# Side-chain replacements in a minibinder for sigma-24

The target is RNA polymerase subunit sigma-24 from the Cyanobacteriota/Melainabacteria group, or possibly one domain of it. Its site is largely helical, with nonpolar side chains lying among charged and polar ones.

Target sequence: MSKQNYKKIPQYLLIKMAQDNDFKAIEELVRRIQKEIFGIFMHLCKKREIVADLTQEALVKIAKNLHKLKNVSKFKTWANRIAVNLFYDELRKSAKQIENVDINDENQAEEIKDDSMLPLDKCLASELGCIIKNSILTLPIDSRIAIVLREFEGLSYEDIANLTKTNINTVKSRISRARLQLKNTLHDYI

Starting binder, 65 residues: MELIKYVNMFIRDYDPDDFTEEEKRLYSEKEKFMEKFEKEGELTEEEEKEFEKTVKKLLKRILKK

Predicted complex (target, then binder):
């Protein structure tokens, strides 16, 4: 079956084949990156249903726009930009929904809680892992994005700066503040 | 799996050459679990519990610094 041959294709070549409208190459590429893209949104978004929706939307956009990628060696940074942009779009949607909420219903807003620590989070391997993941979700947005791209996606500071449209010193500062906040939160736990 | 990546975020601030002998032992034990996970793709339930225990001990020591 040709599917097993695609699983052995090096990613550089697989991307070129997918750009040339080889649908099995596109399917295999999506399969390879799906878990990674899901992981990005799991560390950016508090609500699980939004994570699943954003992941699917990102994979579709990556597949549809792959022909626009000029330098295949930049695929990871390019794909991560799509994910980060979708996350920002989701933040803007949420901000507009907040504008429509009646301020006099503060008690209902106070009861709206992130359910990241509910039973579904039992899929996490460890209690320590759950604490750290939830701590990442409390980081300021820009610091959260920077540390996720650095630590989970392995992007260089330069690539993160280009992706987030800032300079390397700002990226270093965001990561440093994120690590300090995470360190303090974990220290209080253990 | 994800715990492996999380612990690296904290340890990156510290030079292993500055670790005490117990911290070096815990770090070495952590590395053995990480190598097994990379090679085999999974840890047993018992191994995951031991990995977390080792990581908690290591972080408890180095975060006091």
């Amino acid at each position: 079956m040709s599917k097993q041959n695609y699983k052995k294709i090096p990613q550089y070549l697989l991307i070129k084949m997918a750009q040339d409208n080889d649908f099995k190459a596109i399917e295999e590429l999506v399969r390879r990156i799906q878990k990674e893209i899901f992981g990005i949104f799991m560390h950016l978004c508090k609500k699980r249903e939004i994570v699943a929706d954003l992941t699917q939307e990102a994979l579709v956009k990556i597949a549809k726009n792959l022909h626009k990628l000029k330098n295949v060696s930049k695929f990871k940074t390019w794909a991560n930009r799509i994910a980060v942009n979708l996350f920002y779009d989701e933040l803007r949607k949420s901000a507009k929904q907040i504008e429509n909420v009646d301020i006099n219903d503060e008690n209902q807003a106070e009861e709206i809680k992130d359910d990241s620590m509910l039973p579904l989070d039992k899929c996490l391997a460890s209690e320590l892992g759950c604490i750290i993941k939830n701590s990442i979700l409390t980081l300021p947005i820009d610091s959260r994005i920077a540390i996720v791209l650095r630590e989970f996606e392995g992007l260089s500071y330069e690539d993160i700066a280009n992706l987030t449209k800032t300079n390397i010193n700002t990226v270093k500062s965001r990561i440093s503040r994120a690590r300090l906040q995470l360190k303090n939160t974990l220290h209080d736990y253990i | 799996m994800e715990l492996i990546k999380y612990v690296n975020m904290f340890i990156r601030d510290y030079d292993p050459d500055d670790f005490t002998e117990e911290e070096k032992r815990l770090y070495s034990e952590k590395e053995k679990f990480m190598e097994k996970f990379e090679k085999e793709g999974e840890l047993t339930e018992e191994e995951e519990k031991e990995f977390e225990k080792t990581v908690k001990k290591l972080l408890k020591r180095i975060l006091k610094k």

All structures and binding outcomes here come from prediction, not measurement. Each step makes one replacement in the best design so far, called the reference.

## 1. Methionine in place of Leu59

This replacement leaves the design a much weaker predicted binder. In the binder's third helix, both side chains only graze target Leu186 and Ile190. Elsewhere, binder Phe10 loses contact with target Ile132, and binder Glu52 loses its packing and backbone hydrogen bond to target Leu128. Leucine may therefore help seat the binder, and it is kept.

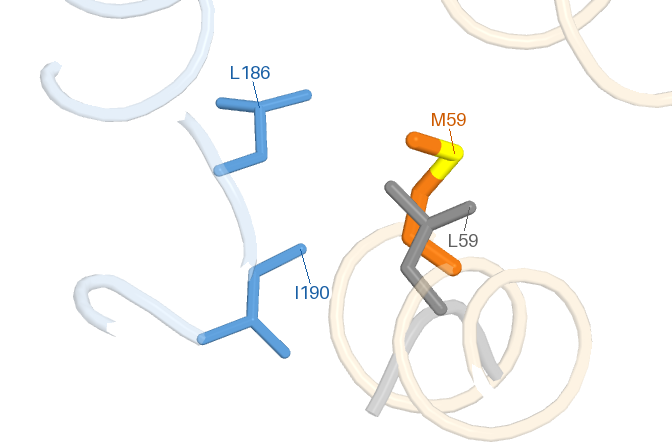
Binder Leu59 (gray) and its methionine replacement (orange), with target Leu186 and Ile190 (blue). Dashes in these pictures mark polar contacts in a single prediction; the text counts only contacts that most of the models share.

## 2. Glutamate in place of Tyr6

With glutamate introduced, predicted affinity falls sharply. Tyr6, in the first helix, hydrogen-bonds to target His43 and lies against it and Gly129, Ile132, Lys133, Ile136 and Phe152. The variant cannot be placed reliably on the target, probably because a short, charged side chain is a poor match for this largely nonpolar surface. Tyrosine stays.

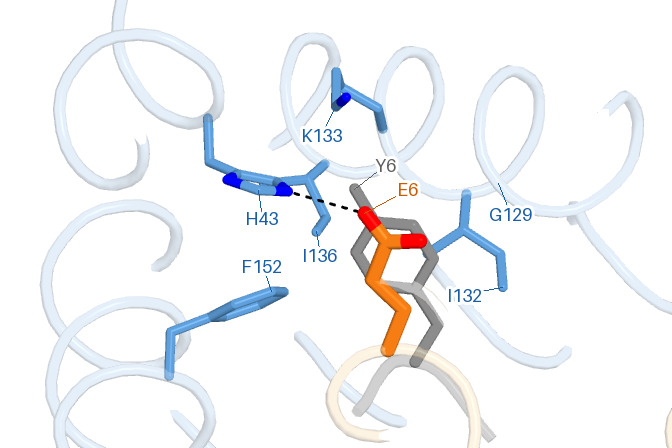
Glutamate in place of Tyr6, with target His43, Ile132, Ile136 and Phe152.

## 3. Glutamate in place of Asp13

In comparison to the reference, the binder carrying Glu13 shows essentially no change in computed affinity. Either acid forms a salt bridge from the first helix to target Arg179. The longer glutamate also rests against that arginine, without evident benefit, so aspartate remains.

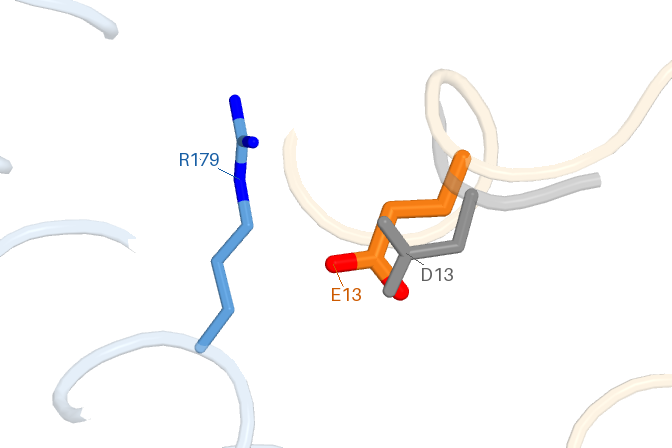
Glutamate in place of Asp13, with target Arg179.

## 4. Glycine in place of Leu63

Relative to the reference, glycine makes the modelled interaction far weaker. Leu63, late in the third helix, packs against target Lys183 and Leu186, whereas the variant has no dependable bound arrangement. Glycine removes the side chain and tends to loosen helices, and either effect could contribute. Leucine is retained.

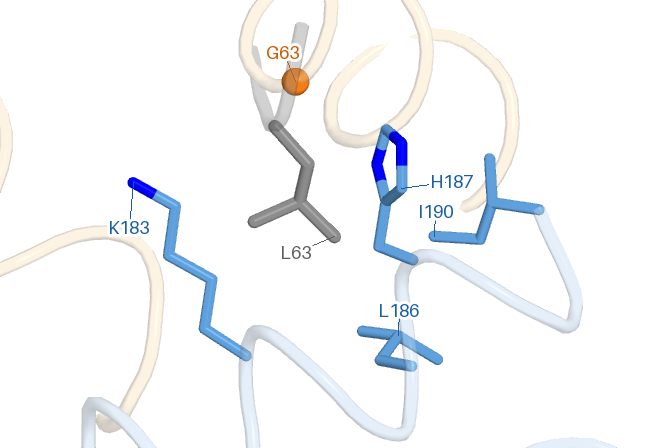
Glycine in place of Leu63, with target Lys183, Leu186, His187 and Ile190.

## 5. Leucine in place of Glu2

Leucine leaves the design a stronger predicted binder. Glu2, at the start of the first helix, only brushes target His43 and Leu124, while leucine settles against His43. A nonpolar side chain plausibly covers the ring better than a carboxylate, which prefers water. This variant becomes the reference.

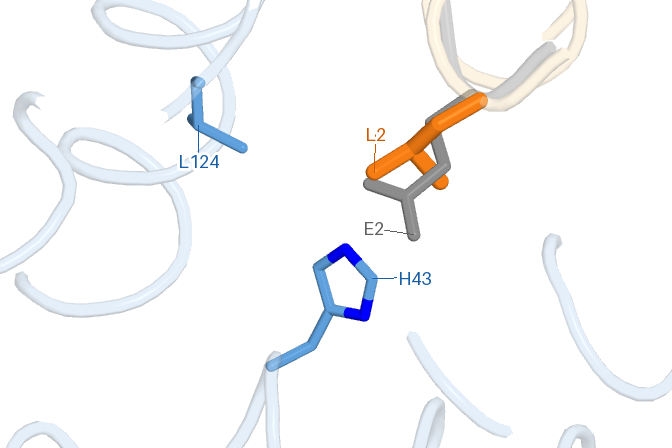
Leucine in place of Glu2, with target His43 and Leu124.

## 6. Lysine in place of Arg12

With lysine introduced, predicted affinity holds about steady. At this first-helix position, both residues form a salt bridge with target Glu151, touch target Arg179 and sit near the like charges of target Arg150 and Arg179. The balance of attraction and repulsion appears preserved, and arginine stays.

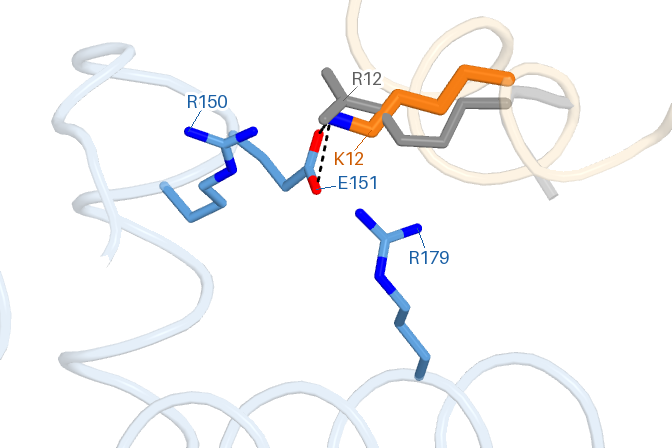
Lysine in place of Arg12, with target Arg150, Glu151 and Arg179.

## 7. Asparagine in place of Met9

Compared with the reference, the binder carrying Asn9 shows a large loss of predicted affinity. From the first helix, Met9 contacts target Ile147, Glu151 and Leu182, and its backbone hydrogen-bonds to target Arg179. No convincing complex emerges with asparagine, which is presumably too short and polar to fill the same space. Methionine is kept.

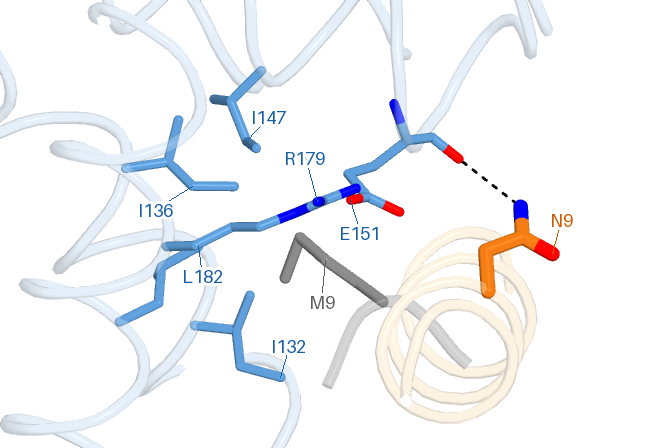
Asparagine in place of Met9, with target Ile147, Glu151, Arg179 and Leu182.

## 8. Alanine in place of Lys56

Relative to the reference, alanine makes the computed interaction weaker. Lys56 reaches from the third helix to target Ile190, whereas alanine merely skims target Leu128. The hydrocarbon part of lysine likely supplies useful packing, and the replacement is dropped.

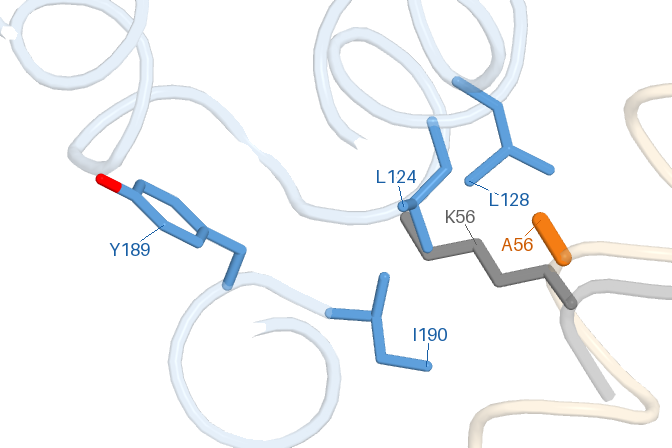
Alanine in place of Lys56, with target Leu128, Tyr189 and Ile190.

## 9. Methionine in place of Ile4

Methionine leaves the design a stronger binder in the prediction. Neither residue at this first-helix position touches the target consistently, so the contacts do not explain the gain. Met4 joins Leu2 in the reference.

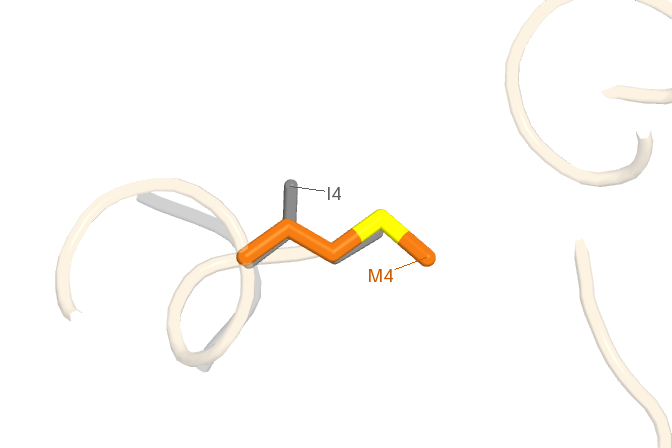
Methionine in place of Ile4, with no target residue near enough to show.

## 10. Leucine in place of Phe10

With leucine introduced, expected affinity stays about level. Phe10, in the first helix, meets target Ile132, Leu182, Lys183 and Leu186. Leucine retains only Ile132, but binder Tyr14 now leans on target Lys183, perhaps compensating for the smaller side chain. The reference keeps phenylalanine.

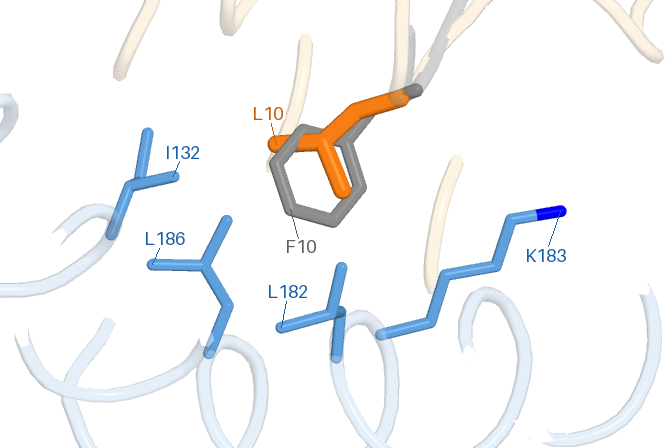
Leucine in place of Phe10, with target Ile132, Leu182, Lys183 and Leu186.

## 11. Arginine in place of Lys60

In comparison to the reference, the binder carrying Arg60 shows no appreciable change in predicted affinity. Both side chains extend from the third helix to lie against target Ile190. Arginine adds a hydrogen bond to that residue's backbone, which may gain little in competition with water. Lysine remains.

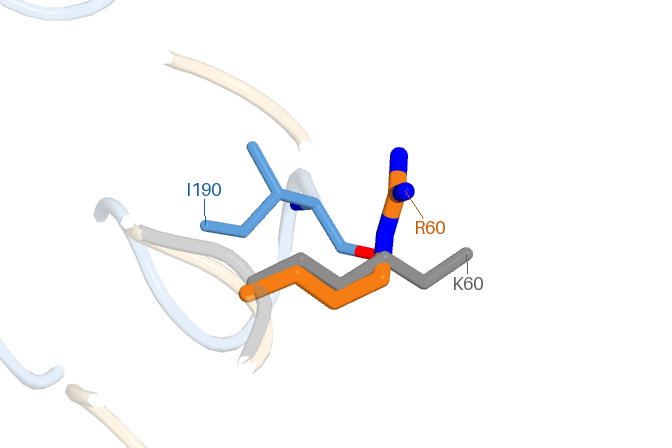
Arginine in place of Lys60, with target Ile190.

## 12. Tyrosine in place of Leu59

Relative to the reference, tyrosine makes the predicted interaction far weaker. Leu59 has only glancing contact with target Leu128, Leu186 and Ile190, yet the variant yields no reliable complex. Together with step 1, this suggests that leucine's shape matters, possibly for packing within the binder. Leucine stays.

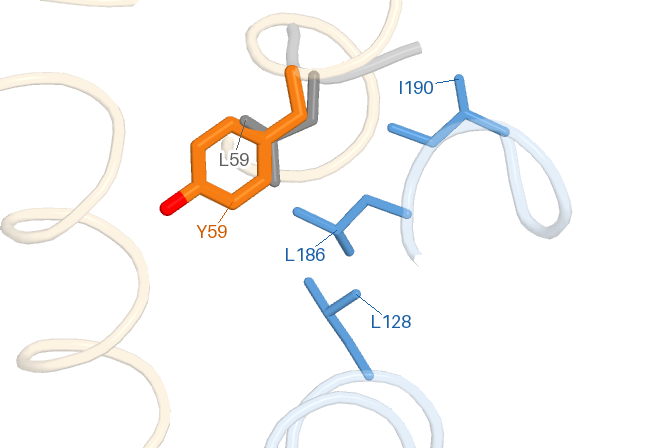
Tyrosine in place of Leu59, with target Leu128, Leu186 and Ile190.

## 13. Threonine in place of Leu63

Threonine leaves the design a much weaker predicted binder. It keeps leucine's contact with target Lys183 but loses Leu186, and the backbone of binder Met9 no longer hydrogen-bonds to target Arg179. Binder Leu59 and Lys64 gain contacts with target Leu186 and His187, respectively, without rescuing the design. As with glycine, the likely cost is the loss of a large, helix-favoring nonpolar residue. Leucine is kept.

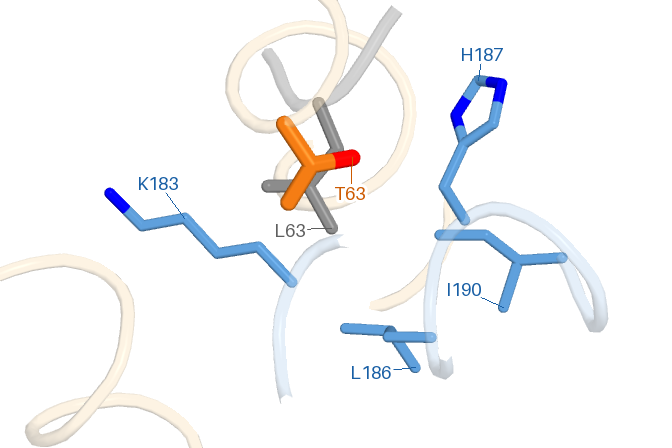
Threonine in place of Leu63, with target Lys183, Leu186 and His187.

## 14. Glutamine in place of Glu52

With glutamine introduced, computed affinity falls. Glu52, in the third helix, packs against target Ser126 and Leu128 and hydrogen-bonds to Ser126 and the backbone of target Glu127 and Leu128. Glutamine preserves only the Leu128 packing. A charged carboxylate probably suits this cluster of hydrogen-bond donors better than a neutral amide does. Glutamate remains.

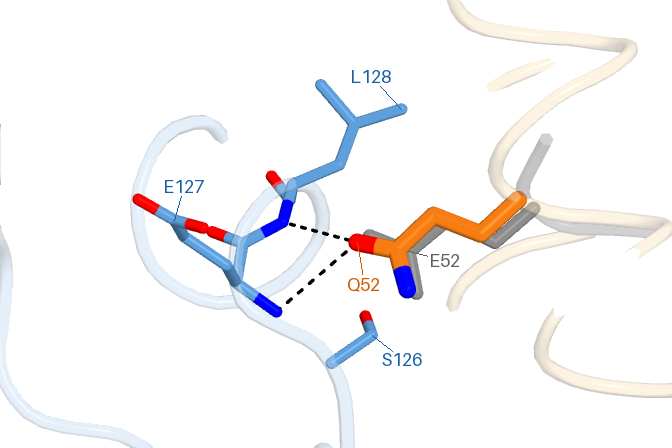
Glutamine in place of Glu52, with target Ser126, Glu127 and Leu128.

## 15. Serine in place of Phe10

Compared with the reference, the binder carrying Ser10 shows a steep loss of predicted affinity. Its position on the target becomes uncertain. Small, polar serine presumably cannot cover target Ile132, Leu182 and Leu186, as phenylalanine does and leucine partly does. The reference is unchanged.

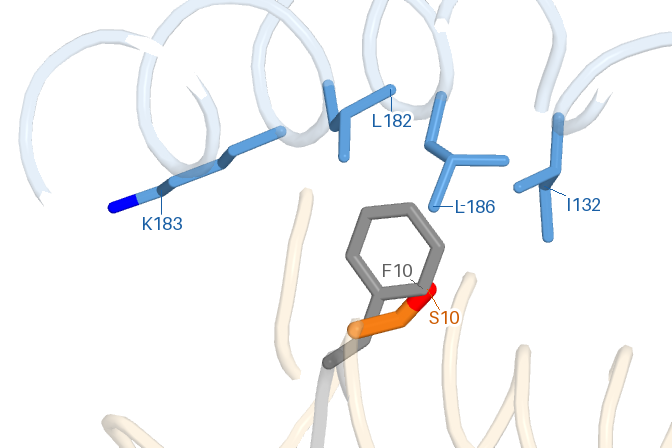
Serine in place of Phe10, with target Ile132, Leu182, Lys183 and Leu186.

## 16. Methionine in place of Phe10

Relative to the reference, methionine makes the modelled interaction neither clearly stronger nor weaker. It holds target Leu182 and Leu186 but gives up Ile132 and Lys183. Meanwhile, binder Met9 gains packing against target Ile136, as does binder Arg12 against target Glu151 and Arg179. The variants at position 10 suggest that nonpolar bulk matters more than aromaticity. Phenylalanine stays.

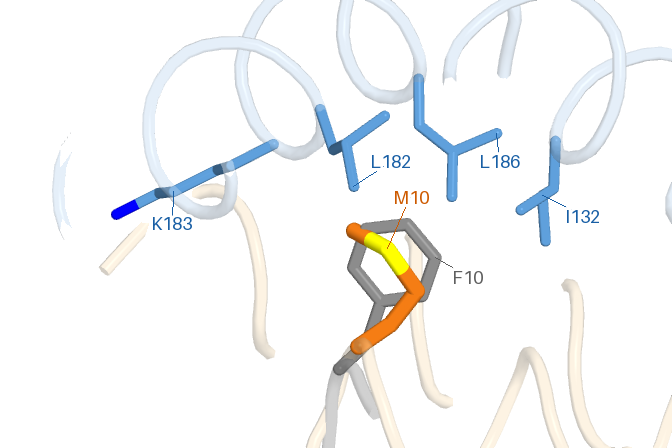
Methionine in place of Phe10, with target Ile132, Leu182, Lys183 and Leu186.

## The final design

The best design carries leucine in place of Glu2 and methionine in place of Ile4. It is predicted to bind far better than the starting design, with a confidently modelled interface.

Final sequence: MLLMKYVNMFIRDYDPDDFTEEEKRLYSEKEKFMEKFEKEGELTEEEEKEFEKTVKKLLKRILKK

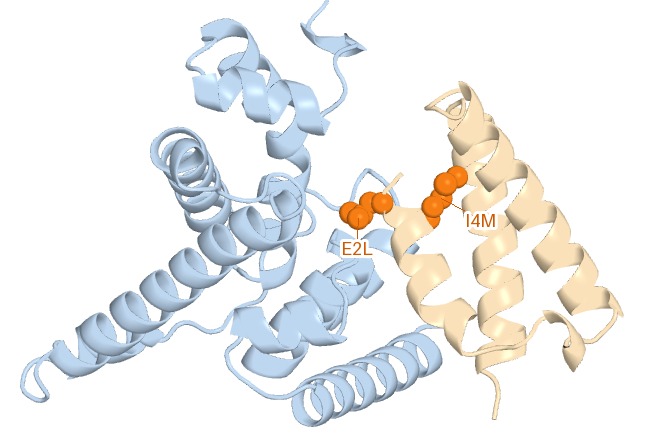
The final complex, with the target pale blue, the binder pale orange and binder Leu2 and Met4 as orange spheres.

## What the target wants from a binder

On the binder's first helix, the predictions favor tyrosine at position 6, against target His43 and its nonpolar neighbors, methionine at 9, and a bulky nonpolar residue at 10, whether phenylalanine, leucine or methionine. Leucine is preferred to glutamate at 2, and methionine to isoleucine at 4, the latter for no visible reason. Arginine or lysine at 12 pairs with target Glu151, and either acid at 13 pairs with target Arg179.

On the third helix, they favor glutamate at 52 for hydrogen bonds to target Ser126 through Leu128, and leucine at both 59 and 63. Long side chains reach target Ile190: lysine at 56, and lysine or arginine at 60.

The predictions argue against shorter polar or charged residues at 6, 9 and 10, smaller residues at 56 and 63, and a neutral amide at 52. They also disfavor methionine or tyrosine at 59, even though leucine there scarcely meets the target.